# Mutating a minibinder against a TonB C-terminal domain-containing protein

The target is a TonB C-terminal domain-containing protein from unclassified Bacteroidota.

Target sequence, possibly one domain of the protein: MKYGLLFLFLMSFAVGQAQVNQQVRVDREASFPGGDEAMVAYIWQNLQPTEASKGNVIMGDIIVSVDILPDGRPENFVFLQKVGMGIDEQVQELLSKKTFVASIQNGIEVKMNIVLTIPIRARH

Starting binder: SHAYRIYLKIIKAAERLAKELLKLGKISKEQYEELMSKLKEFAKDIKYERAFKNVLRQMIEIYEAQ

Backbone model:
């Protein structure tokens, strides 16, 4: 377990600088349809006010890892940074309803992990 | 510039995840130190984004492992 993960970790860094560029060609990155700006607009337009509507609450950014399947379905949400107060769950639900643009590698749609950064700002 | 600022935010999140992996005992102190050194190198230029994303994916897999 531990030693196998260490070996892969070290090899990935070295491979990432040299071999990834030679072995895999990413023809299209996975993304939210319309890009990050469309994603943020979609989230802000559909978030329901909660405790944040009471005053000047600075909530910060949600940072979430998600797998985008070859058909554009998002799965496996892993939050690297949450804002709390029920907002994270709403964001996951809203993102789950969208069909993303799938990655294309070597001419084929494939699953790709992406990291989404979503600014959450309190409104009153 | 906008893309680079977002990239740096994700780097910061990865640094926090590295600290959590160490706290949970999922990586050694030596692995943690090497990882933090690599994250600092990745932060210098967005050209490292693909390599950084590969490392981040592995960190998430370790974090999620039972």
């Amino acid at each position: 377990m531990k030693y196998g993960l260490l070996f892969l970790f070290l090899m990935s860094f070295a491979v990432g600088q040299a071999q990834v560029n030679q072995q895999v060609r990413v023809d299209r990155e996975a993304s939210f349809p319309g890009g990050d700006e469309a994603m943020v607009a979609y989230i802000w337009q559909n978030l329901q006010p909660t405790e944040a509507s009471k005053g000047n609450v600075i909530m910060g950014d949600i940072i979430v890892s998600v797998d985008i399947l070859p058909d554009g379905r998002p799965e496996n949400f892993v939050f690297l940074q949450k804002v709390g107060m029920g907002i994270d769950e709403q964001v996951q639900e809203l993102l789950s309803k969208k069909t993303f643009v799938a990655s294309i590698q070597n001419g084929i749609e494939v699953k790709m992990n992406i990291v989404l950064t979503i600014p959450i700002r309190a409104r009153h | 510039s906008h893309a680079y600022r977002i990239y740096l935010k994700i780097i910061k999140a990865a640094e926090r995840l590295a600290k959590e992996l160490l706290k949970l005992g999922k990586i050694s102190k030596e692995q943690y130190e090497e990882l933090m050194s690599k994250l600092k190198e990745f932060a210098k230029d967005i050209k490292y984004e693909r390599a950084f994303k590969n490392v981040l994916r592995q960190m998430i897999e370790i974090y999620e492992a039972q």

Every structure and outcome here is computed by structure prediction, and none is measured in an assay.

## Candidate 1

Would you expect R50E to destabilise the binder–target complex?

Yes, it is predicted to be less stable, so the starting design remains the reference, the best design so far. In binder helix 3, R50 forms a salt bridge with target E29. Glutamate finds no steady partner, and the binder shifts. Replacing attraction with like charges may explain the loss.

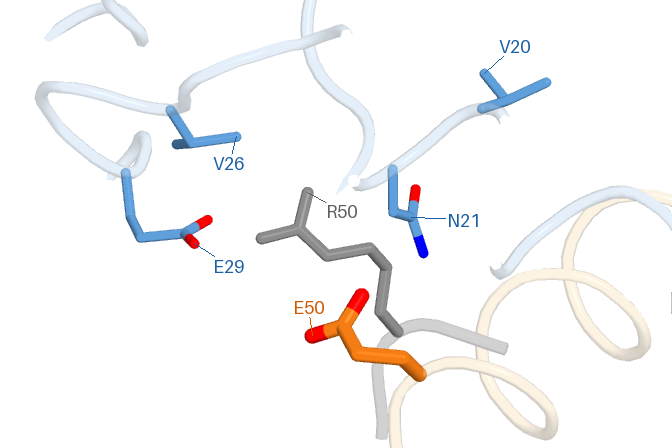
R50E near target V26 and E29, with the old side chain gray, the new one orange and target residues blue. Here and below, any dashes link polar atoms that lie close in one sampled model; the text counts only contacts that most of the models share.

## Candidate 2

Imagine a binder differing from the reference only by I10V. How would its affinity compare?

Its predicted affinity is higher, and I10V is carried forward. Both side chains rest against target V115 from helix 1. Valine is one carbon smaller and may let the helix settle better, since the binder moves, but the contact alone does not explain the gain.

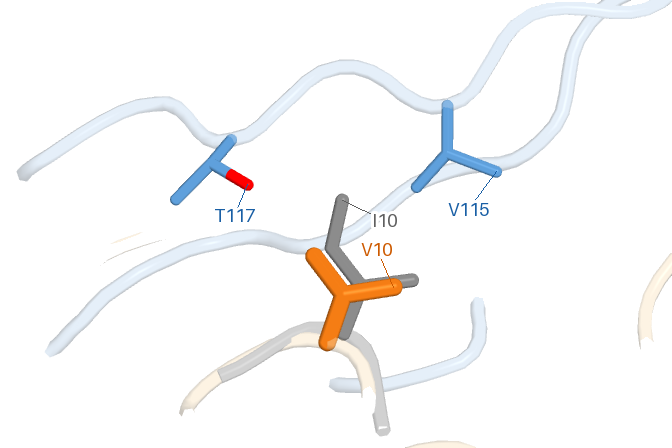
I10V beside target V115 and T117.

## Candidate 3

Is K26M/I62T a gain or a loss for binding, in your view?

A large predicted loss, so the reference stands. Neither K26 in a binder loop nor I62 in helix 3 steadily touches the target, yet the mutant cannot be placed reliably. The contacts offer no explanation.

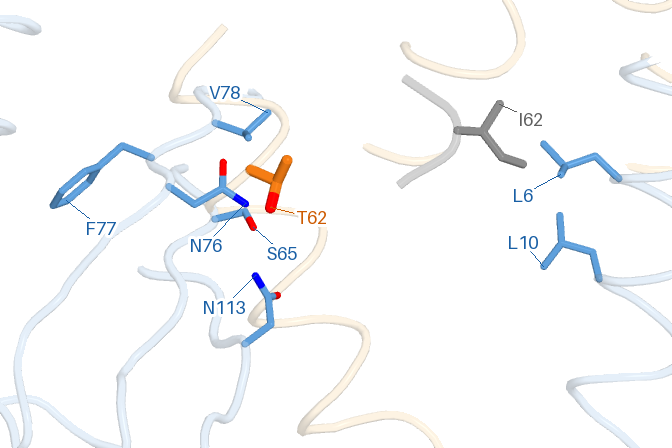
I62T overlaid on the reference pose, near target L6, L10 and V78.

## Candidate 4

Weaker or stronger: the binder with A13F/E64R?

Far weaker in the prediction, with no dependable placement, and both mutations are dropped. In the reference, A13 of helix 1 sits against target I63, while E64 of helix 3 hydrogen-bonds to target N76 and touches V78. Phenylalanine may overcrowd a space suited to alanine, though the charge reversal could also contribute.

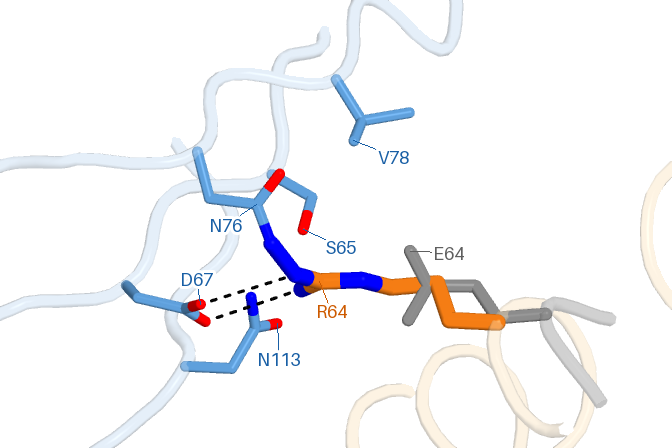
E64R near target D67, N76 and V78.

## Candidate 5

Is binding lower or higher after N54R/E64Q?

Higher, as modelled, and both helix 3 mutations join I10V in the reference. Position 54 has no steady target contact before or after. Q64 keeps the hydrogen bond to target N76 and the contact with V78 while shedding a negative charge. Elsewhere, binder R50 regains its salt bridge with target E29. Neither mutation can be credited alone.

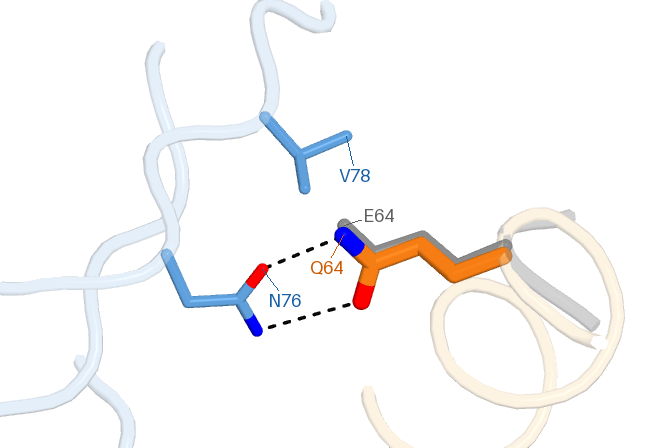
E64Q beside target N76 and V78.

## Candidate 6

Which tag fits Q64K: better, worse or tie?

A predicted tie, so Q64 stays. Lysine still touches target V78 but trades the hydrogen bond with N76 for a salt bridge with D67. Meanwhile, binder E61 approaches that same acidic residue, binder I60 moves from target V78 to S65, and binder R50 loses its salt bridge. The gains and costs plausibly cancel.

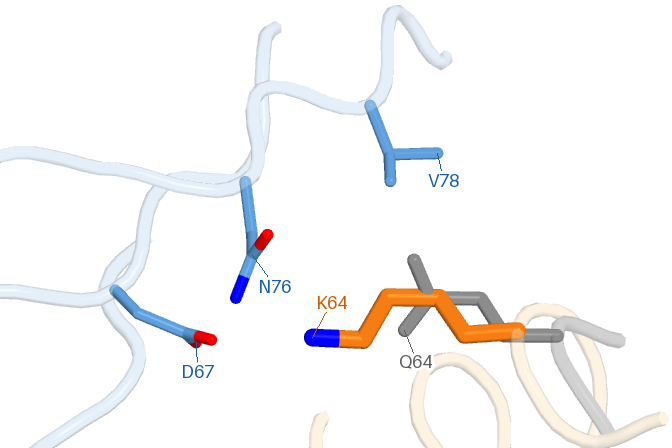
Q64K beside target D67, N76 and V78.

## Candidate 7

Would you expect Q31E to destabilise the complex?

No, predicted stability stays about the same, and the reference is kept. In helix 2, Q31 only grazes target Y3, G4, L5 and F7. Glutamate lies against F7 in a shifted pose, but the binder's R50 salt bridge disappears, perhaps offsetting any benefit.

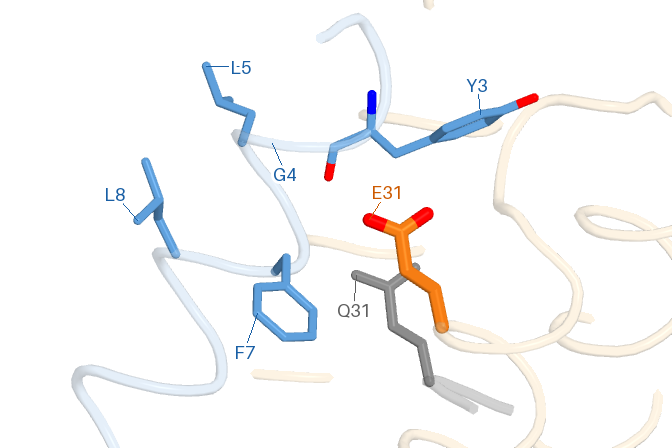
Q31E near target Y3, L5 and F7.

## Candidate 8

Imagine changing the reference only by V55I. How would affinity compare?

Predicted affinity is roughly unchanged, so V55 stays. This helix 3 valine has no steady target partner, whereas the larger isoleucine reaches target A14. Binder E34 also meets target M11. These extra contacts apparently add little.

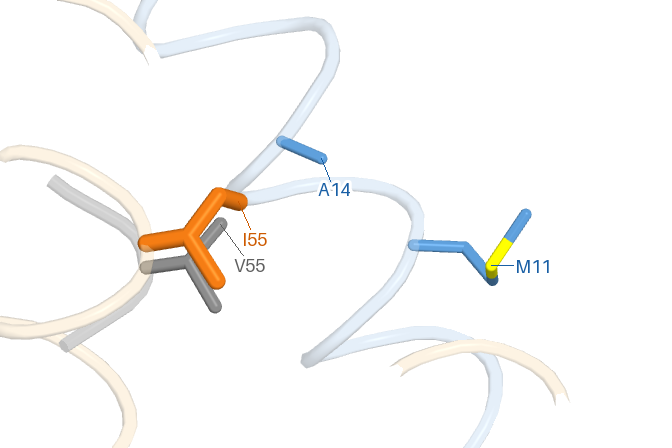
V55I near target M11 and A14.

## Candidate 9

Would you call Q31Y a gain or a loss for binding?

Neither: the prediction is a wash, and Q31 remains. The binder shifts, and tyrosine makes no lasting contact in place of glutamine's light touches on the target's N-terminal residues. Those touches therefore seem dispensable.

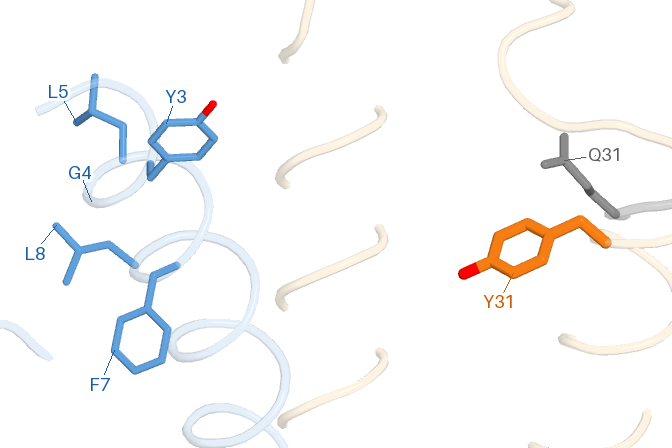
Q31Y near target Y3, L5 and F7.

## Candidate 10

Weaker or stronger: the binder with V10N/K38F?

Much weaker, as computed, so neither mutation is kept. Binder position 10 exchanges hydrophobic packing against target V115 for a hydrogen bond to T117. In helix 2, K38 has no steady partner, and phenylalanine merely brushes target L6. The binder moves and loses its R50 salt bridge. A polar amide probably suits the nonpolar patch poorly, although K38F may share the blame.

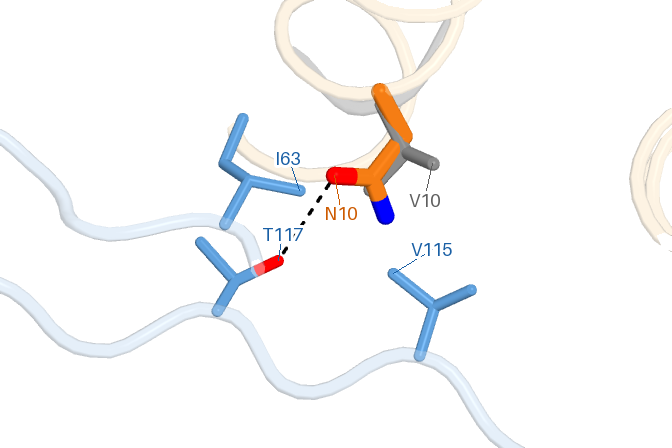
V10N beside target I63, V115 and T117.

## Candidate 11

Is binding lower or higher after K26I/K38L?

Predicted binding is far lower, and the reference holds. Neither the binder's loop lysine nor its helix 2 lysine steadily contacts the target, yet making both hydrophobic leaves no reliable binding arrangement. The contacts do not reveal why.

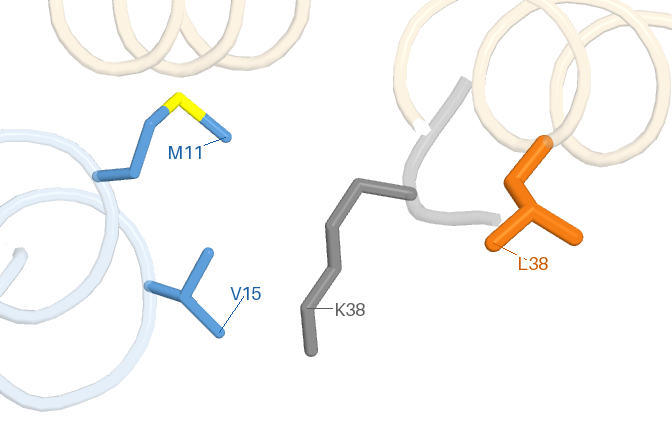
K38L overlaid on the reference pose, near target M11 and V15.

## Candidate 12

Better, worse or tie: how would you tag Q31E/Q58G?

A tie in the prediction, leaving the reference unchanged. Binder position 31 still makes only glancing contacts, now with target L5 and F9. In helix 3, Q58 has no steady partner, and glycine just skims target L8. The pose changes and the binder's R50 salt bridge breaks, with little apparent net cost.

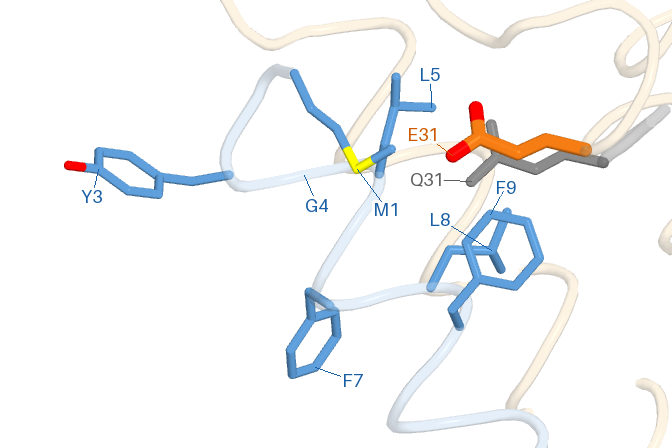
Q31E near target L5, F7 and F9.

## Candidate 13

Would you expect E34D/Q66K to destabilise the complex?

No, computed stability is about the same, and neither mutation is adopted. Binder positions 34, in helix 2, and 66, at the tail, lack steady target contacts in either version. Binder R57 gains a hydrogen bond to the backbone of target N113 while binder R50 loses its salt bridge, possibly an even exchange.

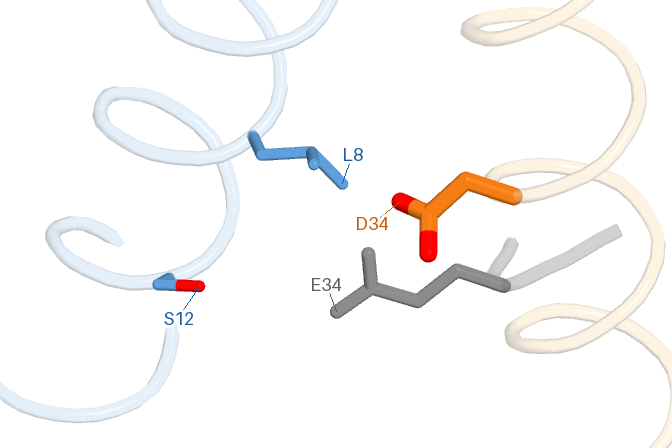
E34D near target L8 and S12.

## Candidate 14

Imagine the reference carrying L17F/R57L. How would its affinity compare?

Predicted affinity is higher, and this becomes the reference. In helix 1, L17 scarcely reaches target L80, whereas phenylalanine presses against both V78 and L80. In helix 3, leucine preserves arginine's contact with target N113. The binder shifts, losing its R50 salt bridge and the contact between its I60 and target L80. The ring's broader coverage of a hydrophobic strand may outweigh those losses, though R57L could also help.

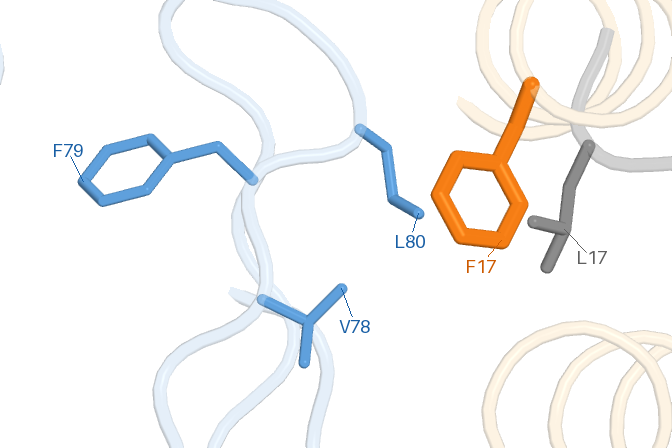
L17F beside target V78, F79 and L80.

## Candidate 15

In your view, is F17D/L57F a gain or a loss?

A large predicted loss, with no trustworthy pose, so F17 and L57 stay. Aspartate puts a charge where the ring covers target V78 and L80, which is probably costly. Added bulk at binder position 57, beside target N113, may also interfere.

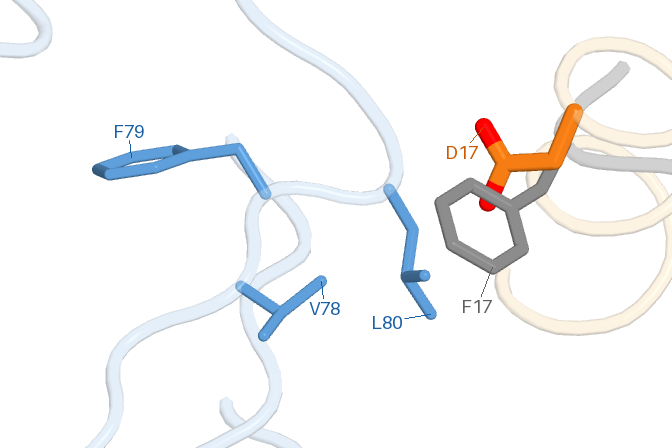
F17D overlaid on the reference pose, beside target V78, F79 and L80.

## Candidate 16

Weaker or stronger: the binder with F17I/K53S?

Far weaker, as modelled, and the reference stands. The mutant has no convincing position on the target. Isoleucine may cover target V78 and L80 less well than the ring. In helix 3, K53 lies against target N113 and hydrogen-bonds to its backbone, a reach serine probably lacks. Either change could be responsible.

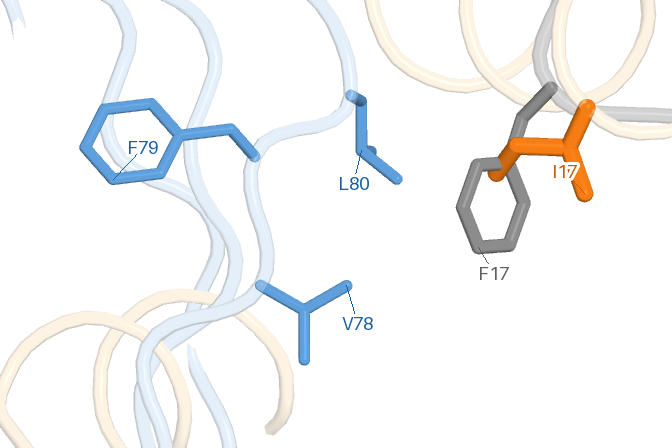
F17I overlaid on the reference pose, beside target V78, F79 and L80.

## Candidate 17

Is binding lower or higher after V10M/F17L?

Much lower in the prediction, so both mutations are discarded. Binder V10 now contacts target I63 and V115, but methionine retains only V115 as the pose shifts. Leucine at binder position 17 loses target V78 and only grazes L80. Both replacements are hydrophobic, suggesting that shape matters too, though their effects are not separated.

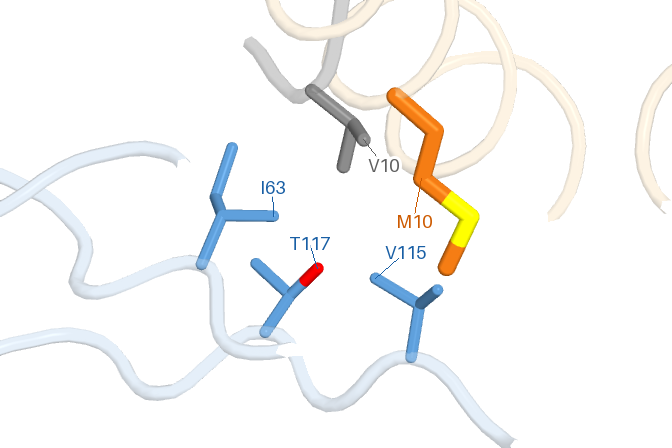
V10M beside target I63, V115 and T117.

## What this target wants from a binder

The best design is candidate 14, which carries I10V/L17F/N54R/R57L/E64Q. It has a confidently modelled interface and is predicted to be far better than the start.

Its sequence: SHAYRIYLKVIKAAERFAKELLKLGKISKEQYEELMSKLKEFAKDIKYERAFKRVLLQMIEIYQAQ

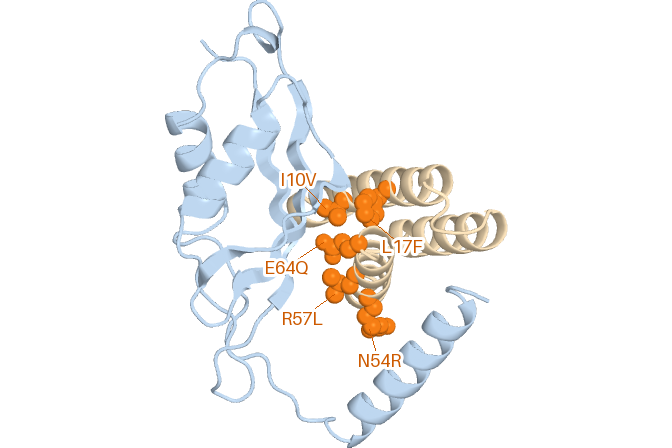
The final complex, with the target pale blue, the binder pale orange and side chains that differ from the start as orange spheres.

The predictions favor hydrophobic coverage of the target's strand residues I63, V78, L80 and V115. Binder helix 1 supplies a compact V10 against target I63 and V115, a small A13 against I63 and L80, and an aromatic F17 across V78 and L80. Of these preferences, only valine over isoleucine rests on a single mutation. From helix 3, L56 meets target L80, L57 meets target N113, I60 and Y63 meet target V78, and I62 meets target Y3 and F7.

Around this patch, the favored design uses long polar side chains. Binder K9 forms a salt bridge with target D61, while binder R16, K53 and Q64 hydrogen-bond to target Q81, the N113 backbone and N76, respectively. Lysine serves about as well as glutamine at position 64. The binder's R50 salt bridge appears dispensable, and the mutations tried at 31, 34, 55, 58 and 66 make little difference.

The predictions argue against glutamate at binder position 50. With less certainty, because the mutations come in pairs, they also disfavor polar or longer side chains at 10, bulk at 13, losing the ring at 17, shortening K53, a polar residue at 62, and hydrophobic replacements for K26 and K38.